# Designing a minibinder against Encephalitozoon T-complex protein 10

Target sequence: MTFMQENIKEKIDSIDALMKQLEENRNISVVDILKEEVLKLRKLNEEYRKALEAKKVMHKDQHQNKTRYYLKDGSTYVVKSNQYRYLYDAKTKVITYEFSNGQIEKTFPSGLREIRYPDGSIAIKNGLKDHEYIK

Starting binder: QFLFPDEEIREQRRGVQANIQTARDFVDAGEDYLERYGGSISSSEVDEIEELIDELREVAANDQELDEPYEEVEEELQ

Predicted structure:
Amino acid sequence: MTFMQENIKEKIDSIDALMKQLEENRNISVVDILKEEVLKLRKLNEEYRKALEAKKVMHKDQHQNKTRYYLKDGSTYVVKSNQYRYLYDAKTKVITYEFSNGQIEKTFPSGLREIRYPDGSIAIKNGLKDHEYIK
Amino acid sequence: QFLFPDEEIREQRRGVQANIQTARDFVDAGEDYLERYGGSISSSEVDEIEELIDELREVAANDQELDEPYEEVEEELQ
């Protein structure tokens, strides 16, 4: 292959790269941009509607500093001011506590407990109850 | 990440409010585009853009209830 044949091949390869860039840019249109945005925003709004419906409060009991919410999905959310809050998730049967110091404890249906301490460390316990739930 | 029900609802509400503002911004952009270029594109494309602007207006007019059913959780450290 002569020097001139190699030079022509390099120019052809550059033109192919330029044509690829032009093809990538030719797919941008205002109609396509608006269509994509409509679909994205509708999907996000649907996710919000589903979250609102799933966590809809059907009944609320309040006594002293403790409020208990009964949710549409069967879950129970309890807030005891300045002490703790917890969620019993009716679908997973997991109970999640958060204490005033930021400690989070999950109790799984098996009895296993996952404890996330305020410093970020995690402990797993065999589900034996060392203390009762705080009222 | 895990969120308690009141936190979830508040986060989703902020997302809906942001969606409403985004929809308004795209309505404005679409109307500006039609004003500037509507005479130089096909009537079929104009009609399609107008339909999409109307769909964005529906998003911006979101009729979802914005009730706050949960009491705010406050931590007092003392």

Every structure and change in binding described here was computed, not measured.

## The binder's N-terminus and the target's strands

Phe4Glu + Ile49Trp + Gln64Trp + Glu75Trp pushed predicted binding sharply downward from the starting design. Binder Phe4 had nestled among the target's strand residues Tyr77, Arg85, Tyr86, Leu87 and Glu98. Glutamate touched only Arg85 and sat near the like-charged Glu98, plausibly a poor substitute for a hydrophobic ring. Trp64 and Trp75 found new contacts, but Trp49 missed target Val30 and the binder shifted.

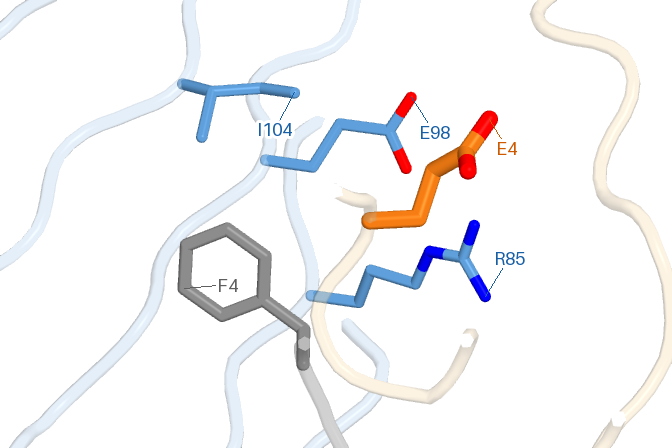
Phe4Glu near target Arg85, Glu98 and Ile104, with the old side chain gray (overlaid on the new pose), the new one orange and target residues blue. Dashes in these pictures mark polar contacts in a single prediction; the text follows the consensus of the predictions, so the two can differ.

The binder with Pro5Arg + Asn19Gln + Leu52Phe + Gln64Ser was predicted to be much weaker than the starting design, which remained the working design. Binder Pro5 had rested on target Leu71, Tyr77 and Leu87, whereas arginine found no stable partner. Gln19 exchanged asparagine's hydrogen bonds to target Asn45 and the Leu41 backbone for one to Glu37. The pose moved, and no single mutation could be blamed.

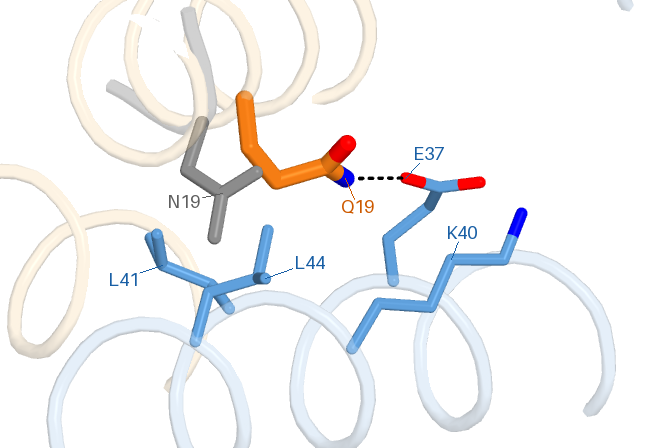
Asn19Gln beside target Glu37, Lys40, Leu41 and Leu44, with the old binder overlaid on the new pose.

## Helix 2 along the target's Val30–Arg42 stretch

In the Ile49Phe variant, the binder's modelled hold on the target was far weaker. Ile49, in the binder's second helix, had fitted against target Val30, Val31 and Leu34. Phenylalanine kept Val30 and Leu34 but lost Val31. That small change hardly explained so large a drop, though the patch may have suited a compact, branched side chain better than a rigid ring.

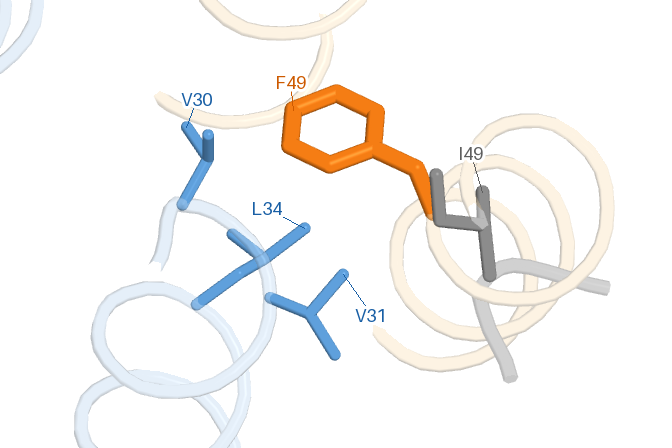
Ile49Phe against target Val30, Val31 and Leu34.

Val59Ile gave a better predicted binder and became the working design. Further along helix 2, valine had reached only target Leu41, while isoleucine also met Val38 and Arg42. Its extra carbon probably filled space against the target helix without adding a charge or a bulky ring.

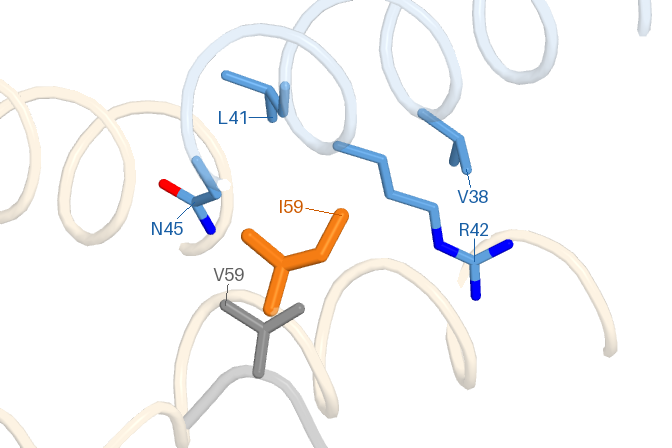
Val59Ile among target Val38, Leu41, Arg42 and Asn45.

## The ends and middle of the binder's helices

With Asp25Gly + Asn62Asp + Pro69Tyr + Leu77Gly, predicted binding came out weaker than for the working design. Gly25 removed a like-charge approach to target Asp13, and Tyr69 hydrogen-bonded to target Lys56. However, Gly77 gave up leucine's packing on target Arg85 and only grazed Lys60, and the pose changed. Glycine tends to destabilize helices, which may have contributed.

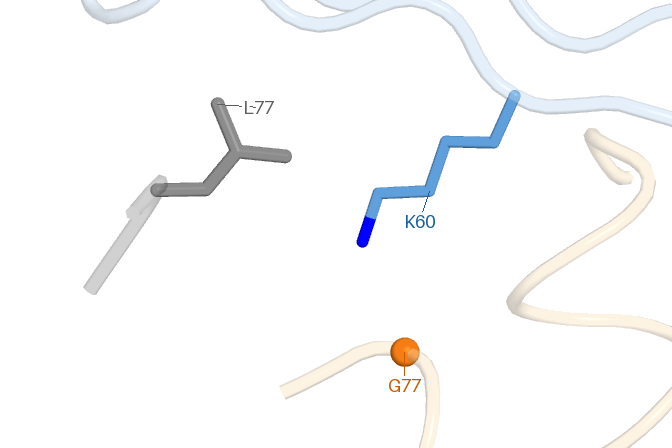
Leu77Gly near target Lys60, with the old binder overlaid on the new pose.

Pro5His + Ile49Met + Leu52Tyr + Glu76Asp also moved predicted binding downward. Met49 kept isoleucine's partners, Tyr52 additionally reached target Val38, and Asp76 formed a salt bridge with target Lys60. But His5 lost proline's seat, and in the shifted pose binder Phe2 left target Leu87 and Thr96. Loosening at the N-terminus may have outweighed the gains.

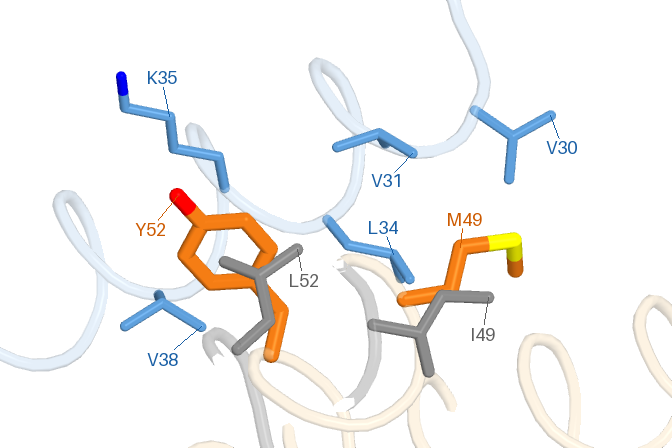
Leu52Tyr and Ile49Met against target Val30, Val31, Leu34, Lys35 and Val38.

The binder with Asp6Pro + Ile9Phe + Phe26Arg + Tyr70Arg was a far weaker prospect than the working design in the model. Pro6 abandoned aspartate's hydrogen bond to target Tyr77 and salt bridge to Arg85. Arg70 lost tyrosine's packing on target Val57, Tyr69 and Tyr77. Arg26 paired with target Glu37 and hydrogen-bonded to Ser14, which apparently did not compensate, and the binder settled differently.

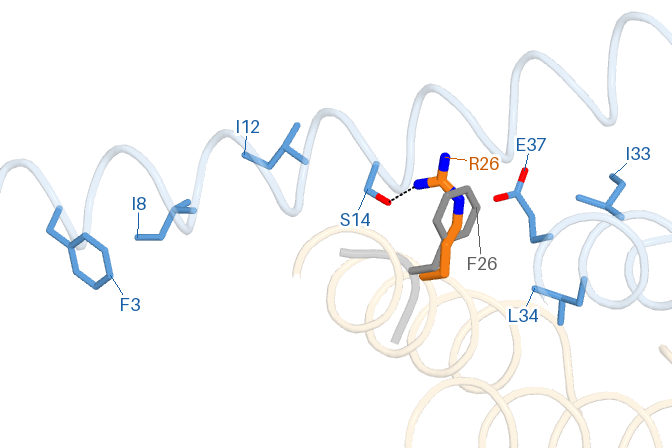
Phe26Arg with its target surroundings, including Ile12, Ser14 and Glu37.

## Around target Val38 and Arg42

In the Leu56Lys variant, the predicted hold on the target was much weaker. Binder Leu56 had lain against target Val38, and with lysine the complex could not be modelled reliably. The likely problem was a charge placed against a largely hydrophobic surface, where giving up its surrounding water would be costly.

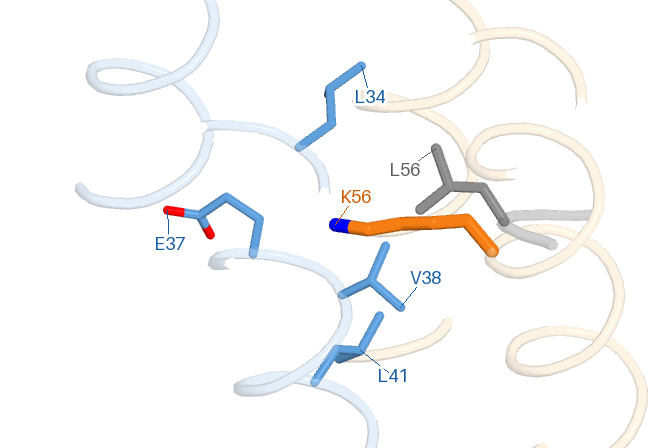
Leu56Lys near target Leu34, Glu37, Val38 and Leu41.

Phe26Leu + Leu56Phe + Asn62Ala + Pro69Glu produced a better predicted binder, and all four mutations entered the working design. Phe56 spread beyond target Val38 to Leu34, Glu37 and Leu41. Leu26 traded target Ile12 for Ile15, and Glu69 left proline's spot on target Val57 for a salt bridge with Arg49. Ala62 made only glancing contact. The pose adjusted, and binder Asp63 gained a hydrogen bond to target Asn45. The credit belonged to the combination.

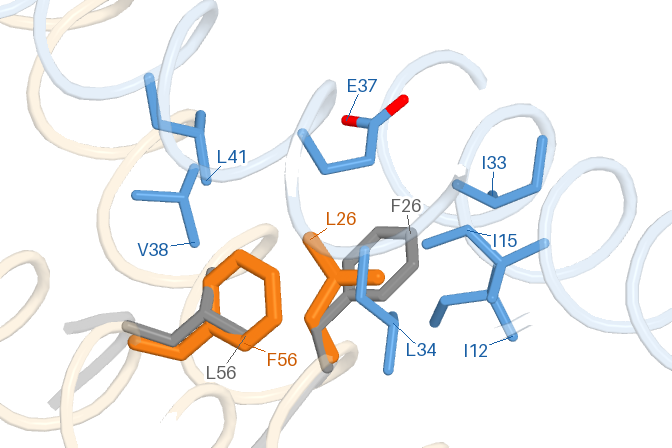
Phe26Leu and Leu56Phe near target Ile15, Leu34, Glu37, Val38 and Leu41.

With Pro5Arg + Asp25Ser + Glu55Leu + Glu58Leu, computed binding fell far below that of the new working design. Binder Glu55 and Glu58 had both formed salt bridges with target Arg42, which leucines could not replace. Arg5 kept target Leu71 and Tyr77 and paired with Asp73, but lost Leu87 and approached the positive Lys55. Ser25 let go of target Ile12. Poorer charge matching was a plausible cause.

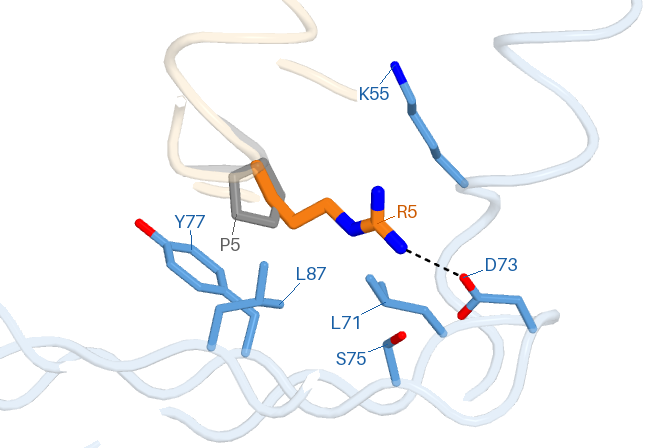
Pro5Arg among target Lys55, Leu71, Asp73, Ser75, Tyr77 and Leu87.

Phe56Ile left predicted binding essentially where it was, so Phe56 stayed. Isoleucine touched only target Val38, much as the original leucine had. The ring's wider reach therefore seemed dispensable, a caution against crediting it for the earlier gain.

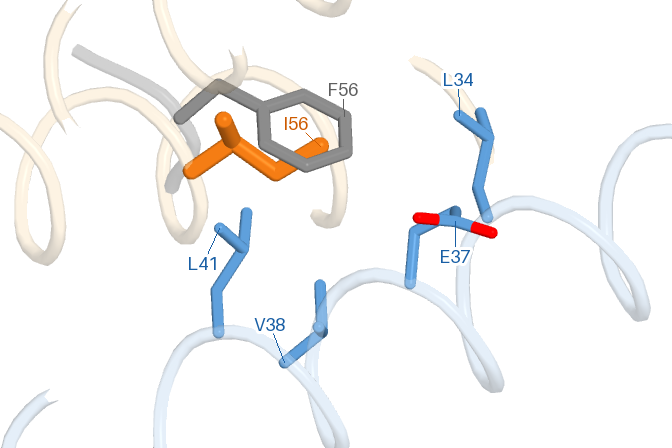
Phe56Ile beside target Leu34, Glu37, Val38 and Leu41.

## Helix 1 and neighbouring positions on helix 2

The binder with Glu8Trp was predicted to be comparable to the working design, and the mutation was not kept. Glu8, early in helix 1, had formed a salt bridge with target Lys55. Tryptophan instead leaned on Lys55 and Ala51, perhaps an even exchange of charge pairing for packing.

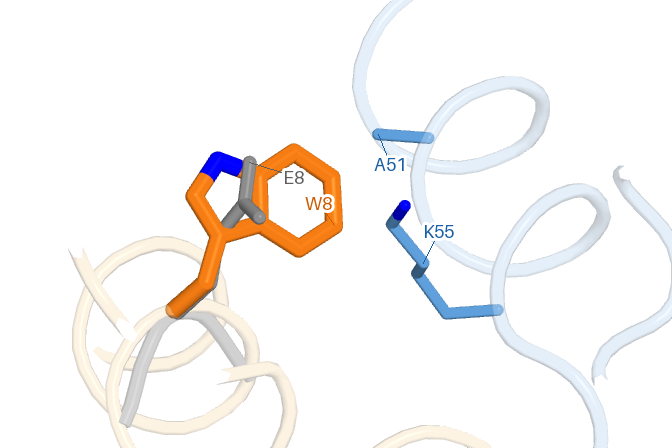
Glu8Trp next to target Ala51 and Lys55.

In the Gln12Leu + Asp25Asn + Tyr37Asn + Phe56Ile variant, the modelled hold was weaker. Leu12 kept target Tyr48 and added Glu47, but Asn25 lost target Ile12, Asn37 lost target Glu23, and Ile56 covered less than the ring had. Since Phe56Ile alone had made little difference, the cost presumably came from the other mutations or their combination.

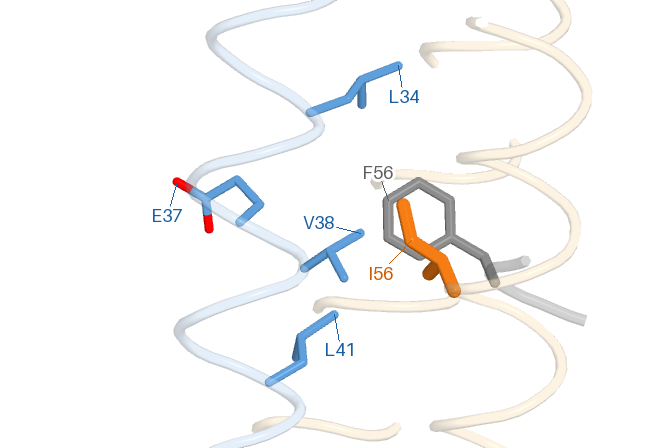
Phe56Ile, in the combined variant, near target Leu34, Glu37, Val38 and Leu41.

Phe56Tyr brought no real change in predicted binding and was set aside. Tyrosine kept phenylalanine's partners and added a hydrogen bond to the backbone of target Leu34. A new hydrogen bond often merely replaces one to water, which could explain the lack of benefit.

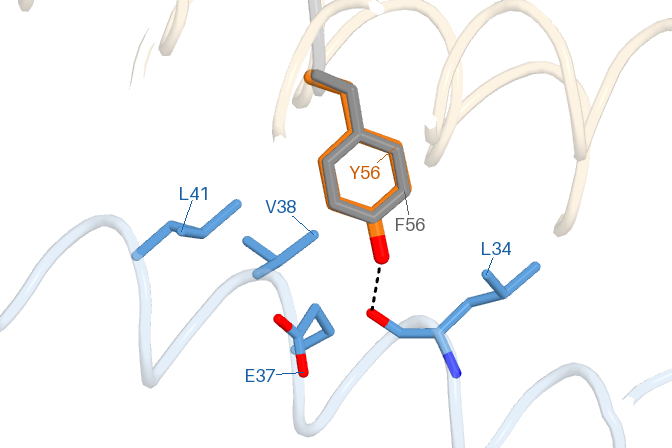
Phe56Tyr against target Leu34, Glu37, Val38 and Leu41.

With Gln17Leu, expected binding came out about equal to that of the working design, which was retained. Neither side chain at this helix 1 position made lasting contact with the target, so the added hydrophobicity probably had nothing to work against.

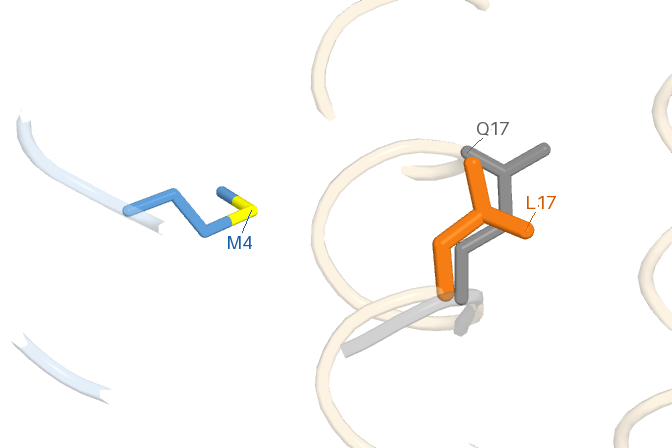
Gln17Leu and target Met4.

Tyr37Asn moved predicted binding in neither direction and was not adopted. Binder Tyr37 had rested on target Glu23, which asparagine merely brushed, so that contact appeared to matter little. Both Tyr37Asn and Phe56Ile had now been tolerated singly, leaving Gln12Leu, Asp25Asn or a joint effect to explain the weaker variant that contained them all.

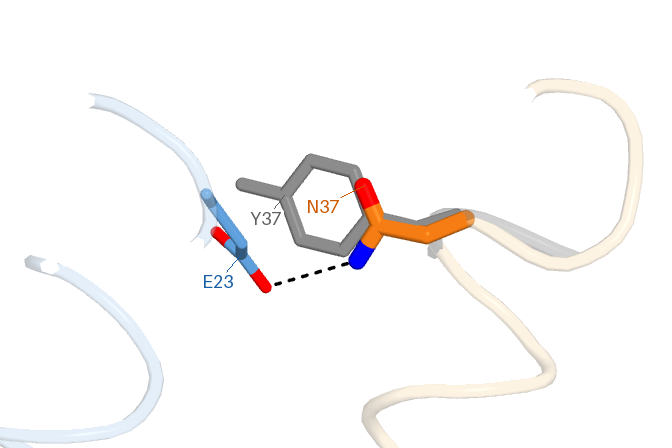
Tyr37Asn near target Glu23.

The binder with Val16Ile + Asn19Leu + Leu52Ser + Glu69Asp was comparable in the model to the working design and did not replace it. Ile16 stayed on target Tyr48, and Asp69 preserved the salt bridge to target Arg49. Leu19 moved from target Leu41 to Leu44 and Tyr48, while Ser52 kept Leu34 but lost Val31 and Lys35. Gains and losses may have cancelled, or each may have been small.

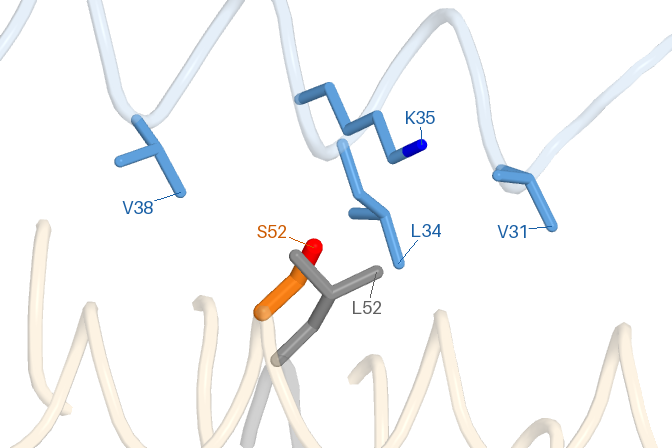
Leu52Ser facing target Val31, Leu34, Lys35 and Val38.

In the Gln12Arg variant, the binder's predicted hold was practically unchanged, and Gln12 stayed. Glutamine had lain on target Tyr48, whereas arginine reached Ala51 and Leu52 without forming a salt bridge. One modest contact seemed to substitute for another.

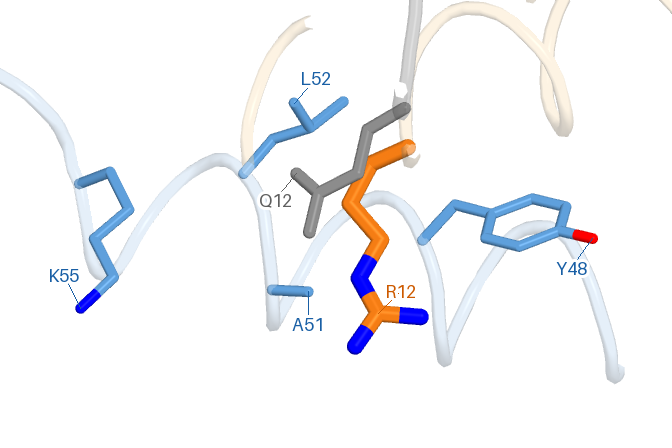
Gln12Arg among target Tyr48, Ala51, Leu52 and Lys55.

## The whole interface

The best design carried Phe26Leu + Leu56Phe + Val59Ile + Asn62Ala + Pro69Glu. It was predicted to bind better than the starting design, and its interface was modelled with confidence.

Final binder: QFLFPDEEIREQRRGVQANIQTARDLVDAGEDYLERYGGSISSSEVDEIEELIDEFREIAAADQELDEEYEEVEEELQ

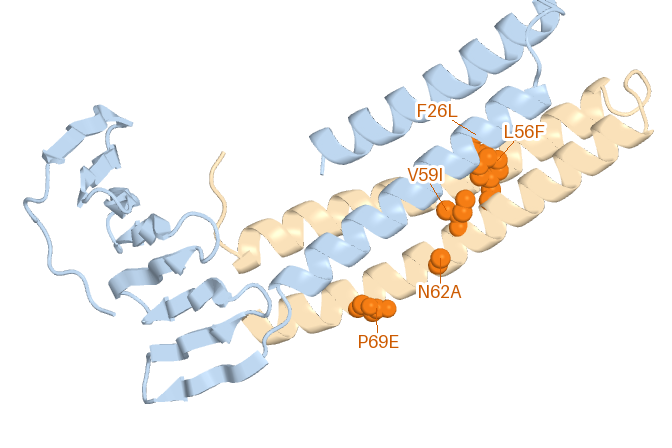
The final complex, with the target pale blue, the binder pale orange and the side chains that differ from the start as orange spheres.

The predictions favored well-fitted hydrophobic side chains along the target's Val31, Leu34, Val38 and Leu41, and single mutations gave the clearest evidence here. Binder position 49 preferred isoleucine to phenylalanine, and position 59 preferred isoleucine to valine. Position 56 accepted phenylalanine, isoleucine or tyrosine about equally, but not lysine.

On the target's strands, the predictions favored keeping the binder's Phe2, Phe4 and Pro5 against the patch around Leu87, with Asp6 engaging Tyr77 and Arg85. They also favored acidic residues at binder positions 55 and 58, facing target Arg42, and both acids tried at 69 paired with target Arg49. This evidence was less direct, because it came from combined mutations.

Binder positions 8, 12, 17 and 37 tolerated the single substitutions tried but gained nothing from them. Overall, the predictions argued against a ring at 49, a positive charge at 56, and combinations that stripped the N-terminal contacts or the acids facing target Arg42.